# Editing a nanobody against hemerythrin

Target, hemerythrin: MGKHAIPEPYKWNDSFQVFYDSIDKQHQGLFDGVFAVEKAPGDGGKLAALVKIVGDHFSAEEAMMTAKNYPAFSDHKAKHDEFLGTIKGLSAPVDGKTVDFAKDWLVNHIKEIDFGYKGKL

Starting nanobody, numbered sequentially along its chain: QVQLVETGGGLVQPGGSLKLSCAASGSLFRFFRLGWYRQAPGKQRELVATMGANGKTKSEDSVKGRFTISRDNAKNTVYLQMNSLKPEDTAVYYCNAQDIANGSDQYWGQGTQVTVSS

In silico complex, binder last:
Amino acid sequence: MGKHAIPEPYKWNDSFQVFYDSIDKQHQGLFDGVFAVEKAPGDGGKLAALVKIVGDHFSAEEAMMTAKNYPAFSDHKAKHDEFLGTIKGLSAPVDGKTVDFAKDWLVNHIKEIDFGYKGKL
Amino acid sequence: QVQLVETGGGLVQPGGSLKLSCAASGSLFRFFRLGWYRQAPGKQRELVATMGANGKTKSEDSVKGRFTISRDNAKNTVYLQMNSLKPEDTAVYYCNAQDIANGSDQYWGQGTQVTVSS
């Protein structure tokens, strides 16, 4: 359980802004992807789509970090790799506690880790 | 809430082996970063080995090649296989679990005593 409140309904809002248009839009897509799995936990297609958009987002974010030689890139990527590897191991149906964990990870990753790159990419 | 219970400690001669087990409560075990720590009398608790939620392992140099961390997600259990034990391995061994979400809670077991007597 992380230290930031999980929004209800689960949706991106301005408190999650990192102020890079592409990243903020990608984050909105991640919230939508997790919510889609919550609404249809037996749908393997929605789970596969979530895994793909998470992977694509991490790659894009990491590319921005490497382009600017962001000092905490290696630590940041390690957190990405751990989460992505974990969700690649999931199968539908996705239970509610697993959905809650994914919600918690995303909220806290943005506010505790992504906020570190504000103004530096 | 996660509870951790270690078992498998005991008295063993130098060169011997033990396998520690740590059973975890809860359904989210697969999403925890897992670790074994140890604390000898009068010393600070030190990391022995870790396993990430993605299955990647790391062991401290002093135990590398002798200790192996493993997990069984179906049994909600993490293990530490300890081989070629030395008197300096004598300590209370603690299981640790950490939620991989940033700002996450850590959970600790009560510990199990390992004594390696010459």

All structures and binding effects here are computed predictions, not measurements.

## Ile100→Asp/Gly103→Phe/Asp105→Ser

How would these CDR3 edits change the interaction with the target?

Result: They are predicted to weaken it greatly.

The starting design's Ile100 rests against target Glu82, Phe83, Phe101 and Trp105, while binder residues 103 and 105 only graze the surface. The mutant cannot be placed reliably. Putting a carboxylate among aromatic rings and beside another acid is a plausible cause.

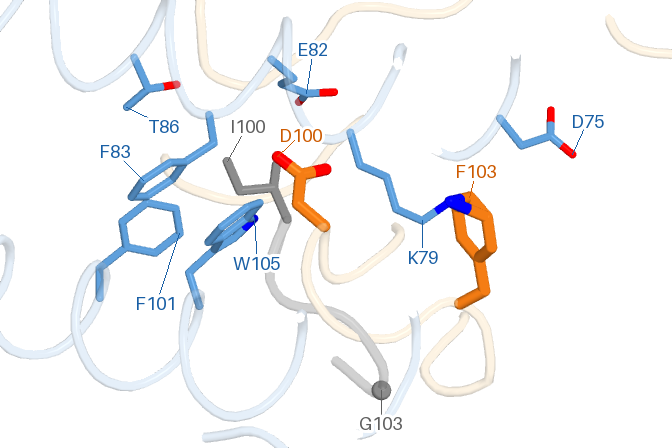
Ile100→Asp/Gly103→Phe near target Glu82, Phe101 and Trp105, with old side chains gray, new ones orange and target residues blue. Only one of the repeated predictions is pictured each time, with dashes for its possible hydrogen bonds; some don't hold up in repeat predictions, and the text doesn't count them.

## Ser27→Arg/Phe31→Leu/Asp99→Ala

What is their effect on binding?

Result: Strongly negative, by prediction.

The binder's Phe31, in CDR1, lies against target Thr86, Leu90, Thr98 and Phe101, and its Asp99 hydrogen-bonds to the target's Met1 backbone. No dependable binding mode emerges. Losing the ring or that bond could be responsible, as could adding arginine near target Lys97.

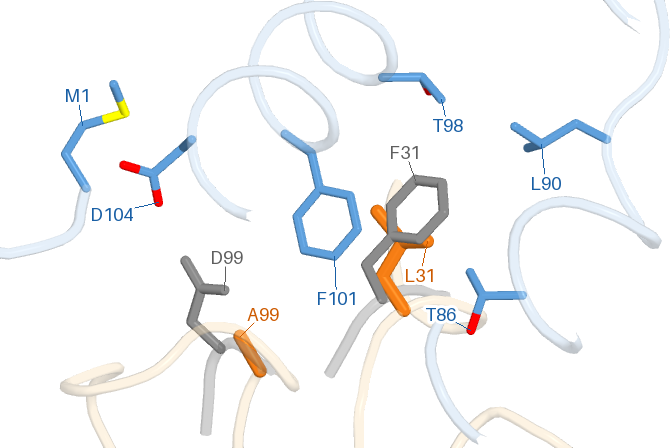
Phe31→Leu/Asp99→Ala with target Met1, Leu90 and Phe101.

## Leu28→Gly/Arg30→Glu/Arg33→Thr

Are these CDR1 edits enhancing, neutral or detrimental?

Result: Highly detrimental to predicted affinity.

Binder Leu28 contacts target Lys97 and Phe101, Arg30 leans on target Leu90, and Arg33 forms a salt bridge with target Glu82. All three side chains change at once and the mutant's placement is uncertain, so the blame cannot be divided.

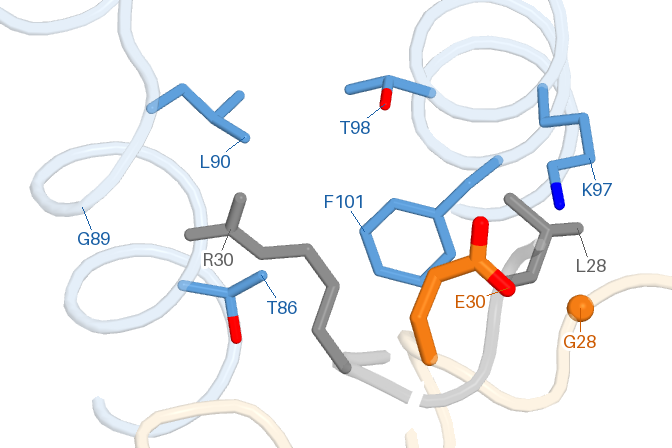
Leu28→Gly/Arg30→Glu with target Leu90, Lys97 and Phe101.

## Phe31→Trp/Ile100→Ser/Asp105→Ser

Does this mutant hold onto the target as well as before?

Result: No, it is expected to hold on far less well.

No trustworthy complex is found. Both binder Phe31 and Ile100 touch target Phe101, so enlarging one while making the other small and polar may spoil a shared hydrophobic contact.

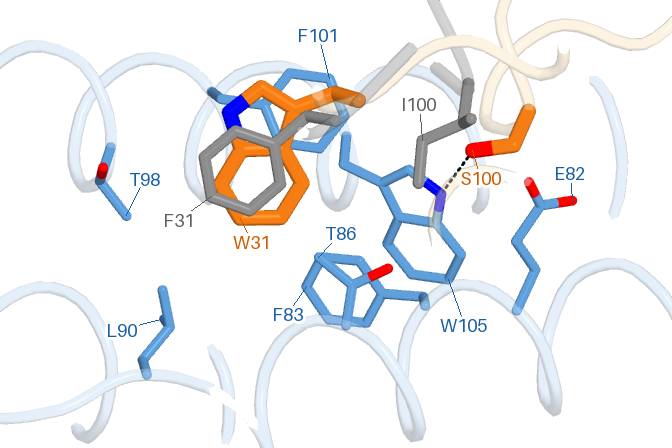
Phe31→Trp/Ile100→Ser with target Thr86, Phe101 and Trp105.

## Gly103→Asp

Is this CDR3 edit worth making?

Result: Probably, yes. A gain in binding is predicted.

The glycine only brushes target Met1 and Lys3, whereas aspartate forms a salt bridge with target Lys79. Binder Ala101 also gains a backbone hydrogen bond to target Asn108. These apparently outweigh binder Arg33 coming close to the like-charged Lys79. This mutant becomes the running best.

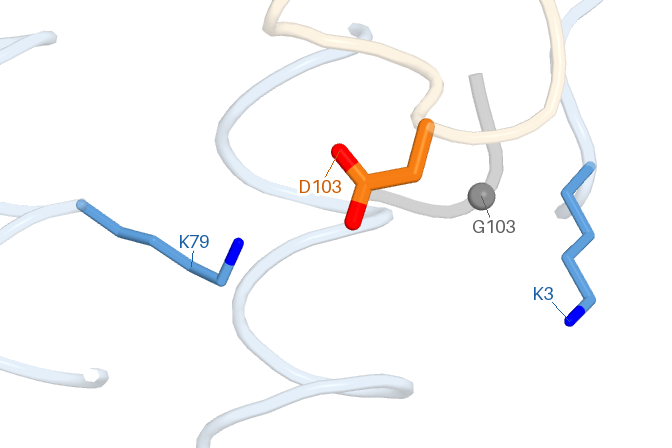
Gly103→Asp with target Lys3 and Lys79.

## Phe31→Trp/Arg33→Ser/Asn102→His

How would these edits alter the interaction?

Result: They would weaken it sharply in the model.

Binder Trp31 reaches target Phe83 and Ile87 but leaves Thr98, and Ser33 cannot keep the salt bridge to target Glu82. Binder His102 meets target Lys3 and hydrogen-bonds to Asp104, while the neighbouring Ala101 loses its hold on target Asp104 and Asn108. The new contacts seem a poor trade.

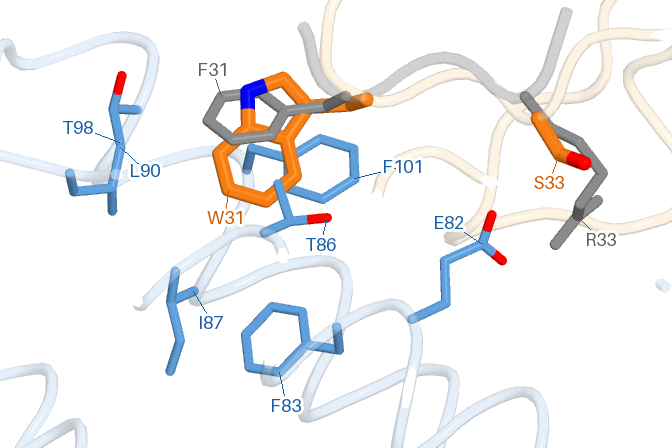
Phe31→Trp/Arg33→Ser with target Glu82, Phe83, Ile87 and Thr98.

## Phe31→Trp/Ala101→Ser

What does this pair do to binding?

Result: The computed effect is strongly negative.

The binder's tryptophan again reaches target Phe83 and Ile87, now giving up both Leu90 and Thr98. Binder Ser101 stays against target Phe101 and Trp105 and hydrogen-bonds to Asp104, but the backbone bond to Asn108 disappears. Either edit could be the costly one.

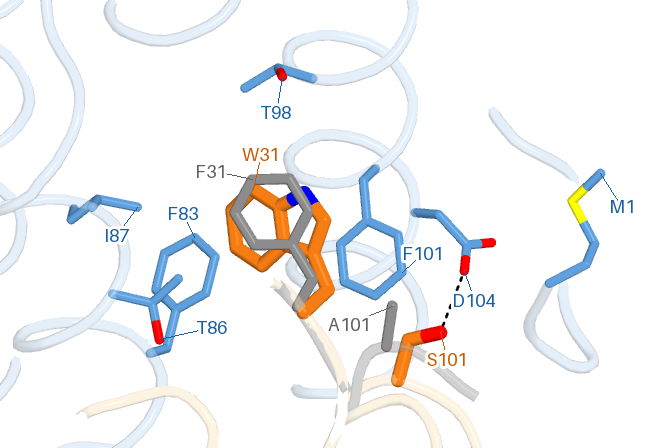
Phe31→Trp/Ala101→Ser with target Phe83, Ile87, Phe101 and Asp104.

## Ala101→Gly

Is this edit enhancing, neutral or detrimental?

Result: Very detrimental to modelled affinity.

The binder's alanine nestles against target Phe101, Asp104 and Trp105. Glycine hardly reaches the two rings and loses the Asn108 hydrogen bond, despite some added contact elsewhere. The methyl group probably fills a small space and steadies the loop. The running best keeps alanine.

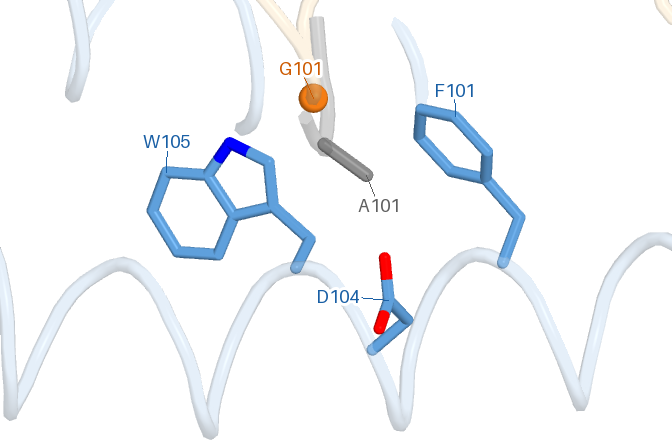
Ala101→Gly with target Phe101, Asp104 and Trp105.

## Arg30→Glu/Asp99→Asn

Does this mutant grip the target as well as the running best?

Result: Yes, and it is predicted to grip better.

Binder Arg30 gives up a hydrogen bond to the target's Gly89 backbone, and Glu30 finds no lasting partner. Binder residue 99 skims target Phe101 before and after. The contacts do not explain the gain, but both edits pass into the new running best.

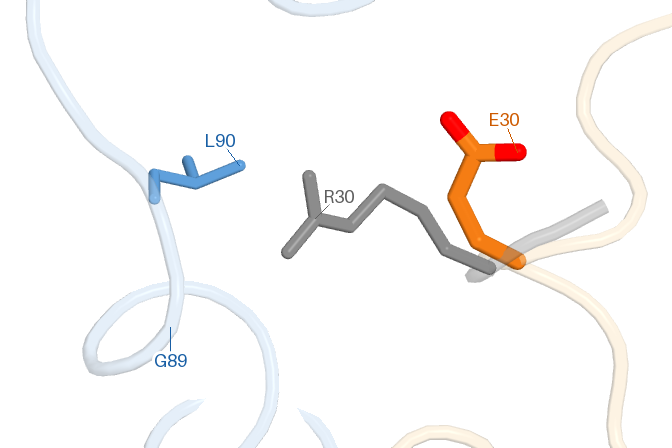
Arg30→Glu with target Gly89 and Leu90.

## Phe31→Met/Ala53→Ser/Ile100→Phe

Are these edits worth making?

Result: Probably not; binding is predicted to fall steeply.

Binder Ala53, in CDR2, touches target Glu82 and hydrogen-bonds to it through the backbone. The mutant has no convincing position on the target. Residues 31 and 100 of the binder stay hydrophobic, so their shape may matter, though the serine could also contribute.

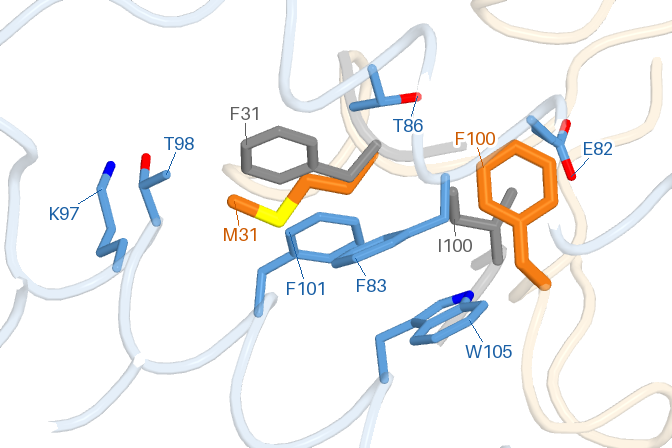
Phe31→Met/Ile100→Phe, laid onto the earlier design's pose, with target Glu82, Phe101 and Trp105.

## Phe31→Leu/Gly52→Ala

How would this pair change the interaction?

Result: It is expected to weaken it severely.

Again the binder cannot be located with confidence. Leucine may cover less of the target's Thr86, Leu90, Thr98 and Phe101 than a flat ring does. A methyl at binder position 52, which just reaches target Glu82, might also crowd CDR2.

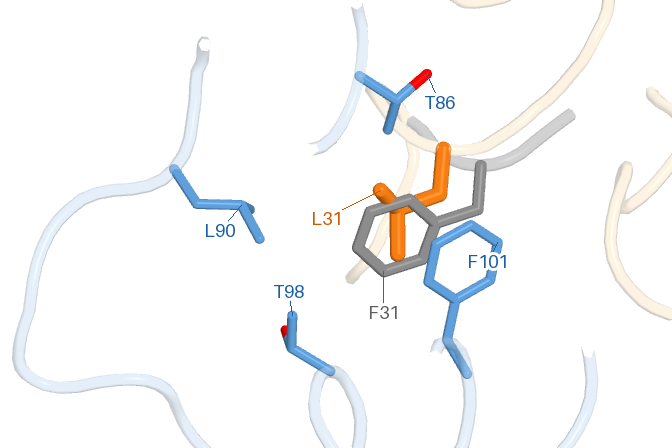
Phe31→Leu with target Thr86, Leu90, Thr98 and Phe101.

## Ser104→Asp

What is the effect on binding?

Result: Neutral, as predicted.

The binder's serine has no persistent contact, while aspartate forms a salt bridge with target Lys3. A bridge near a chain end may be too exposed to add much. The running best keeps serine.

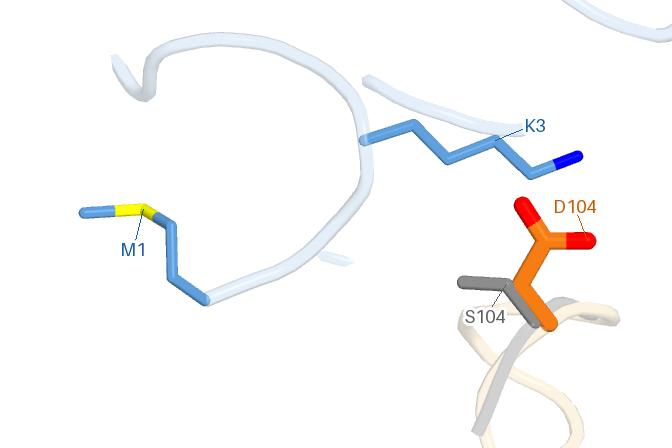
Ser104→Asp with target Met1 and Lys3.

## Asn102→Gly

Is this edit enhancing, neutral or detrimental?

Result: Strongly detrimental to computed affinity.

Binder Asn102 only lightly touches target Met1, Lys3 and Asn108. Yet with glycine those contacts fade, and so does the bond from binder Ala101 to target Asn108. Histidine here also accompanied the loss of that bond, suggesting that asparagine helps shape CDR3.

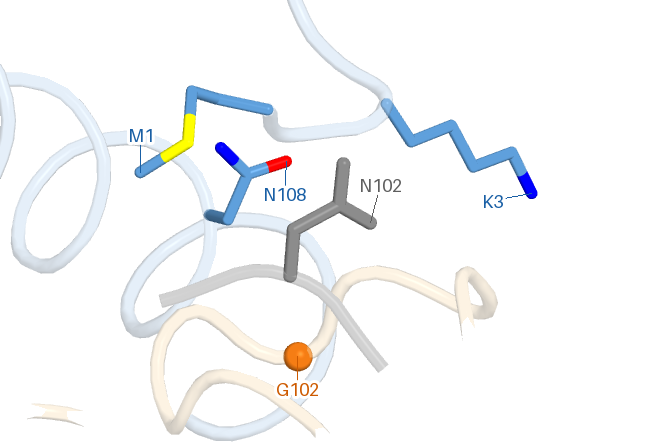
Asn102→Gly with target Met1, Lys3 and Asn108.

## Phe31→His

Does this mutant hold on as well as before?

Result: No, its predicted hold is much weaker.

Histidine keeps target Thr98 and Phe101 but loses Thr86 and Leu90, and binder Leu28 slips off target Lys97. This single edit isolates position 31, where a smaller, more polar ring seems unable to cover the patch.

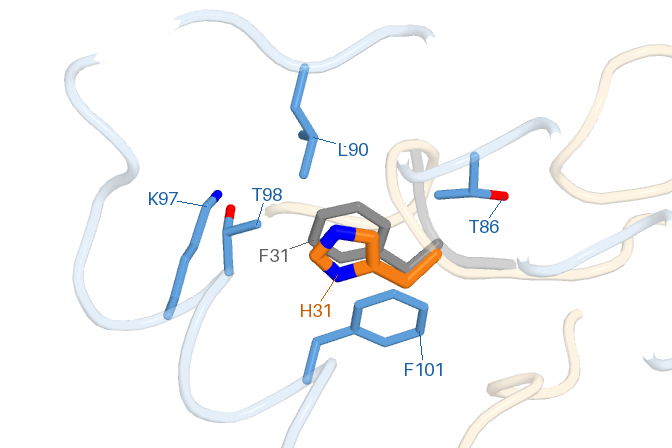
Phe31→His with target Thr86, Leu90, Thr98 and Phe101.

## Leu28→Asp/Asn54→Asp/Ser104→Thr

Is this combination worth it?

Result: Probably, yes. Binding is predicted to improve.

Binder Asp54 stays against target Glu82 and Gly85, trading a hydrogen bond to the Asp81 backbone for a backbone bond with Thr86, though its charge now sits near Glu82. Binder Asp28 touches target Lys97 more lightly than leucine does, and Thr104 grazes target Met1. Binder Arg33 no longer crowds target Lys79, while Ala53 loses some contact with Glu82. No edit can be credited alone, and all three join the running best.

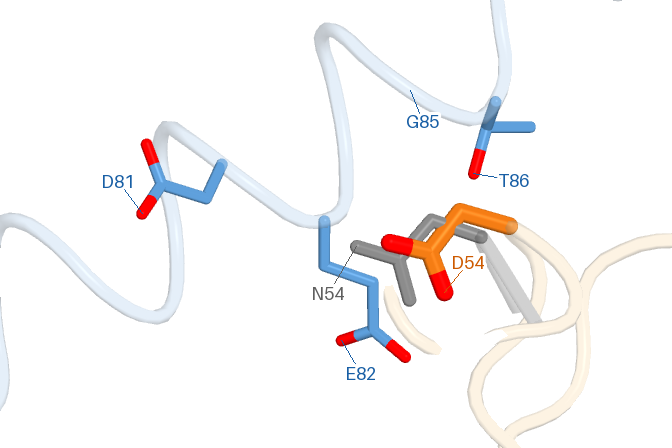
Asn54→Asp with target Asp81, Glu82, Gly85 and Thr86.

## Phe31→Ile/Arg33→Tyr/Ile100→Leu

How would these edits affect the interaction?

Result: They would weaken it greatly, according to the prediction.

The mutant yields no reliable arrangement. It removes the binder's ring at 31, gives up the charge that pairs with target Glu82, and shifts the side-chain branch beside target Phe101. Any of these could matter.

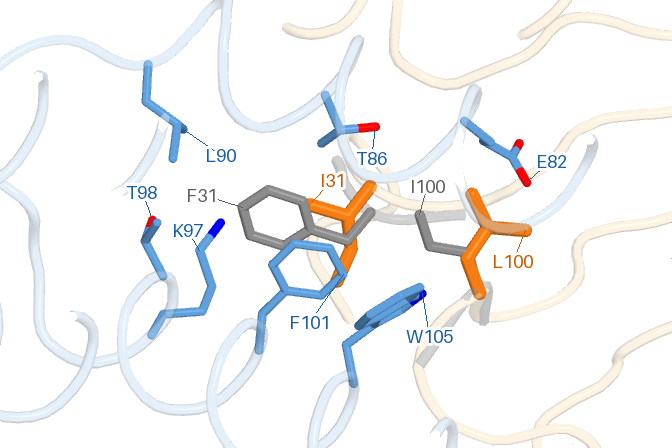
Phe31→Ile/Ile100→Leu, laid onto the earlier design's pose, with target Glu82, Leu90 and Phe101.

## Ser27→Asp

What does this CDR1 edit do to binding?

Result: The predicted effect is neutral.

Neither side chain keeps contact with the target, which probably explains the small difference, although binder Arg33 again approaches target Lys79. The running best keeps serine.

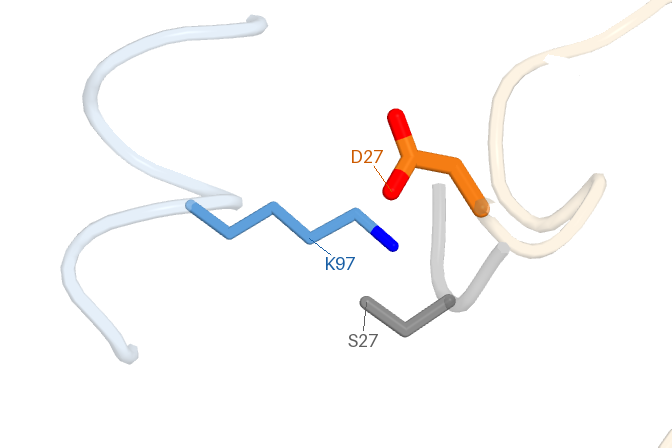
Ser27→Asp with target Lys97.

## The overall best design

The best design carries Leu28→Asp/Arg30→Glu/Asn54→Asp/Asp99→Asn/Gly103→Asp/Ser104→Thr. It is predicted to bind far better than the start, with a confidently modelled interface.

Its sequence: QVQLVETGGGLVQPGGSLKLSCAASGSDFEFFRLGWYRQAPGKQRELVATMGADGKTKSEDSVKGRFTISRDNAKNTVYLQMNSLKPEDTAVYYCNAQNIANDTDQYWGQGTQVTVSS

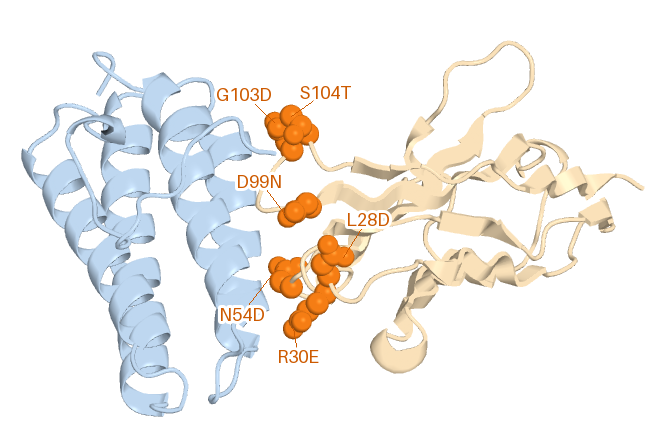
The whole final complex, with the target pale blue, the binder pale orange and side chains that differ from the start as orange spheres.

## What hemerythrin wants from a binder

The predictions favor a compact hydrophobic contact around target Phe101. Binder position 31 suits phenylalanine, spanning target Thr86, Leu90, Thr98 and Phe101. Position 101 suits alanine, with its methyl against target Phe101, Asp104 and Trp105 and its backbone bonded to Asn108. Binder Ile100 lies between target Glu82 and Phe101 and looks worth keeping, though it is never changed alone.

Around this core, the predictions favor complementary charges and backbone hydrogen bonds. Binder Arg33, also never changed alone, pairs with target Glu82, while binder Ala53 and Asp54 make backbone bonds with target Glu82 and Thr86. In the final model, binder Glu30 bridges to target Lys97. Aspartate at binder position 103 improves predicted binding, although its bridge to target Lys79 is not among the main final contacts.

The predictions argue against glycine at binder positions 101 or 102, and against replacing Phe31: every mutant with leucine, isoleucine, methionine, histidine or tryptophan there fares far worse. Extra acids at binder positions 27 and 104 are tolerated but bring no expected gain, even when one forms a salt bridge.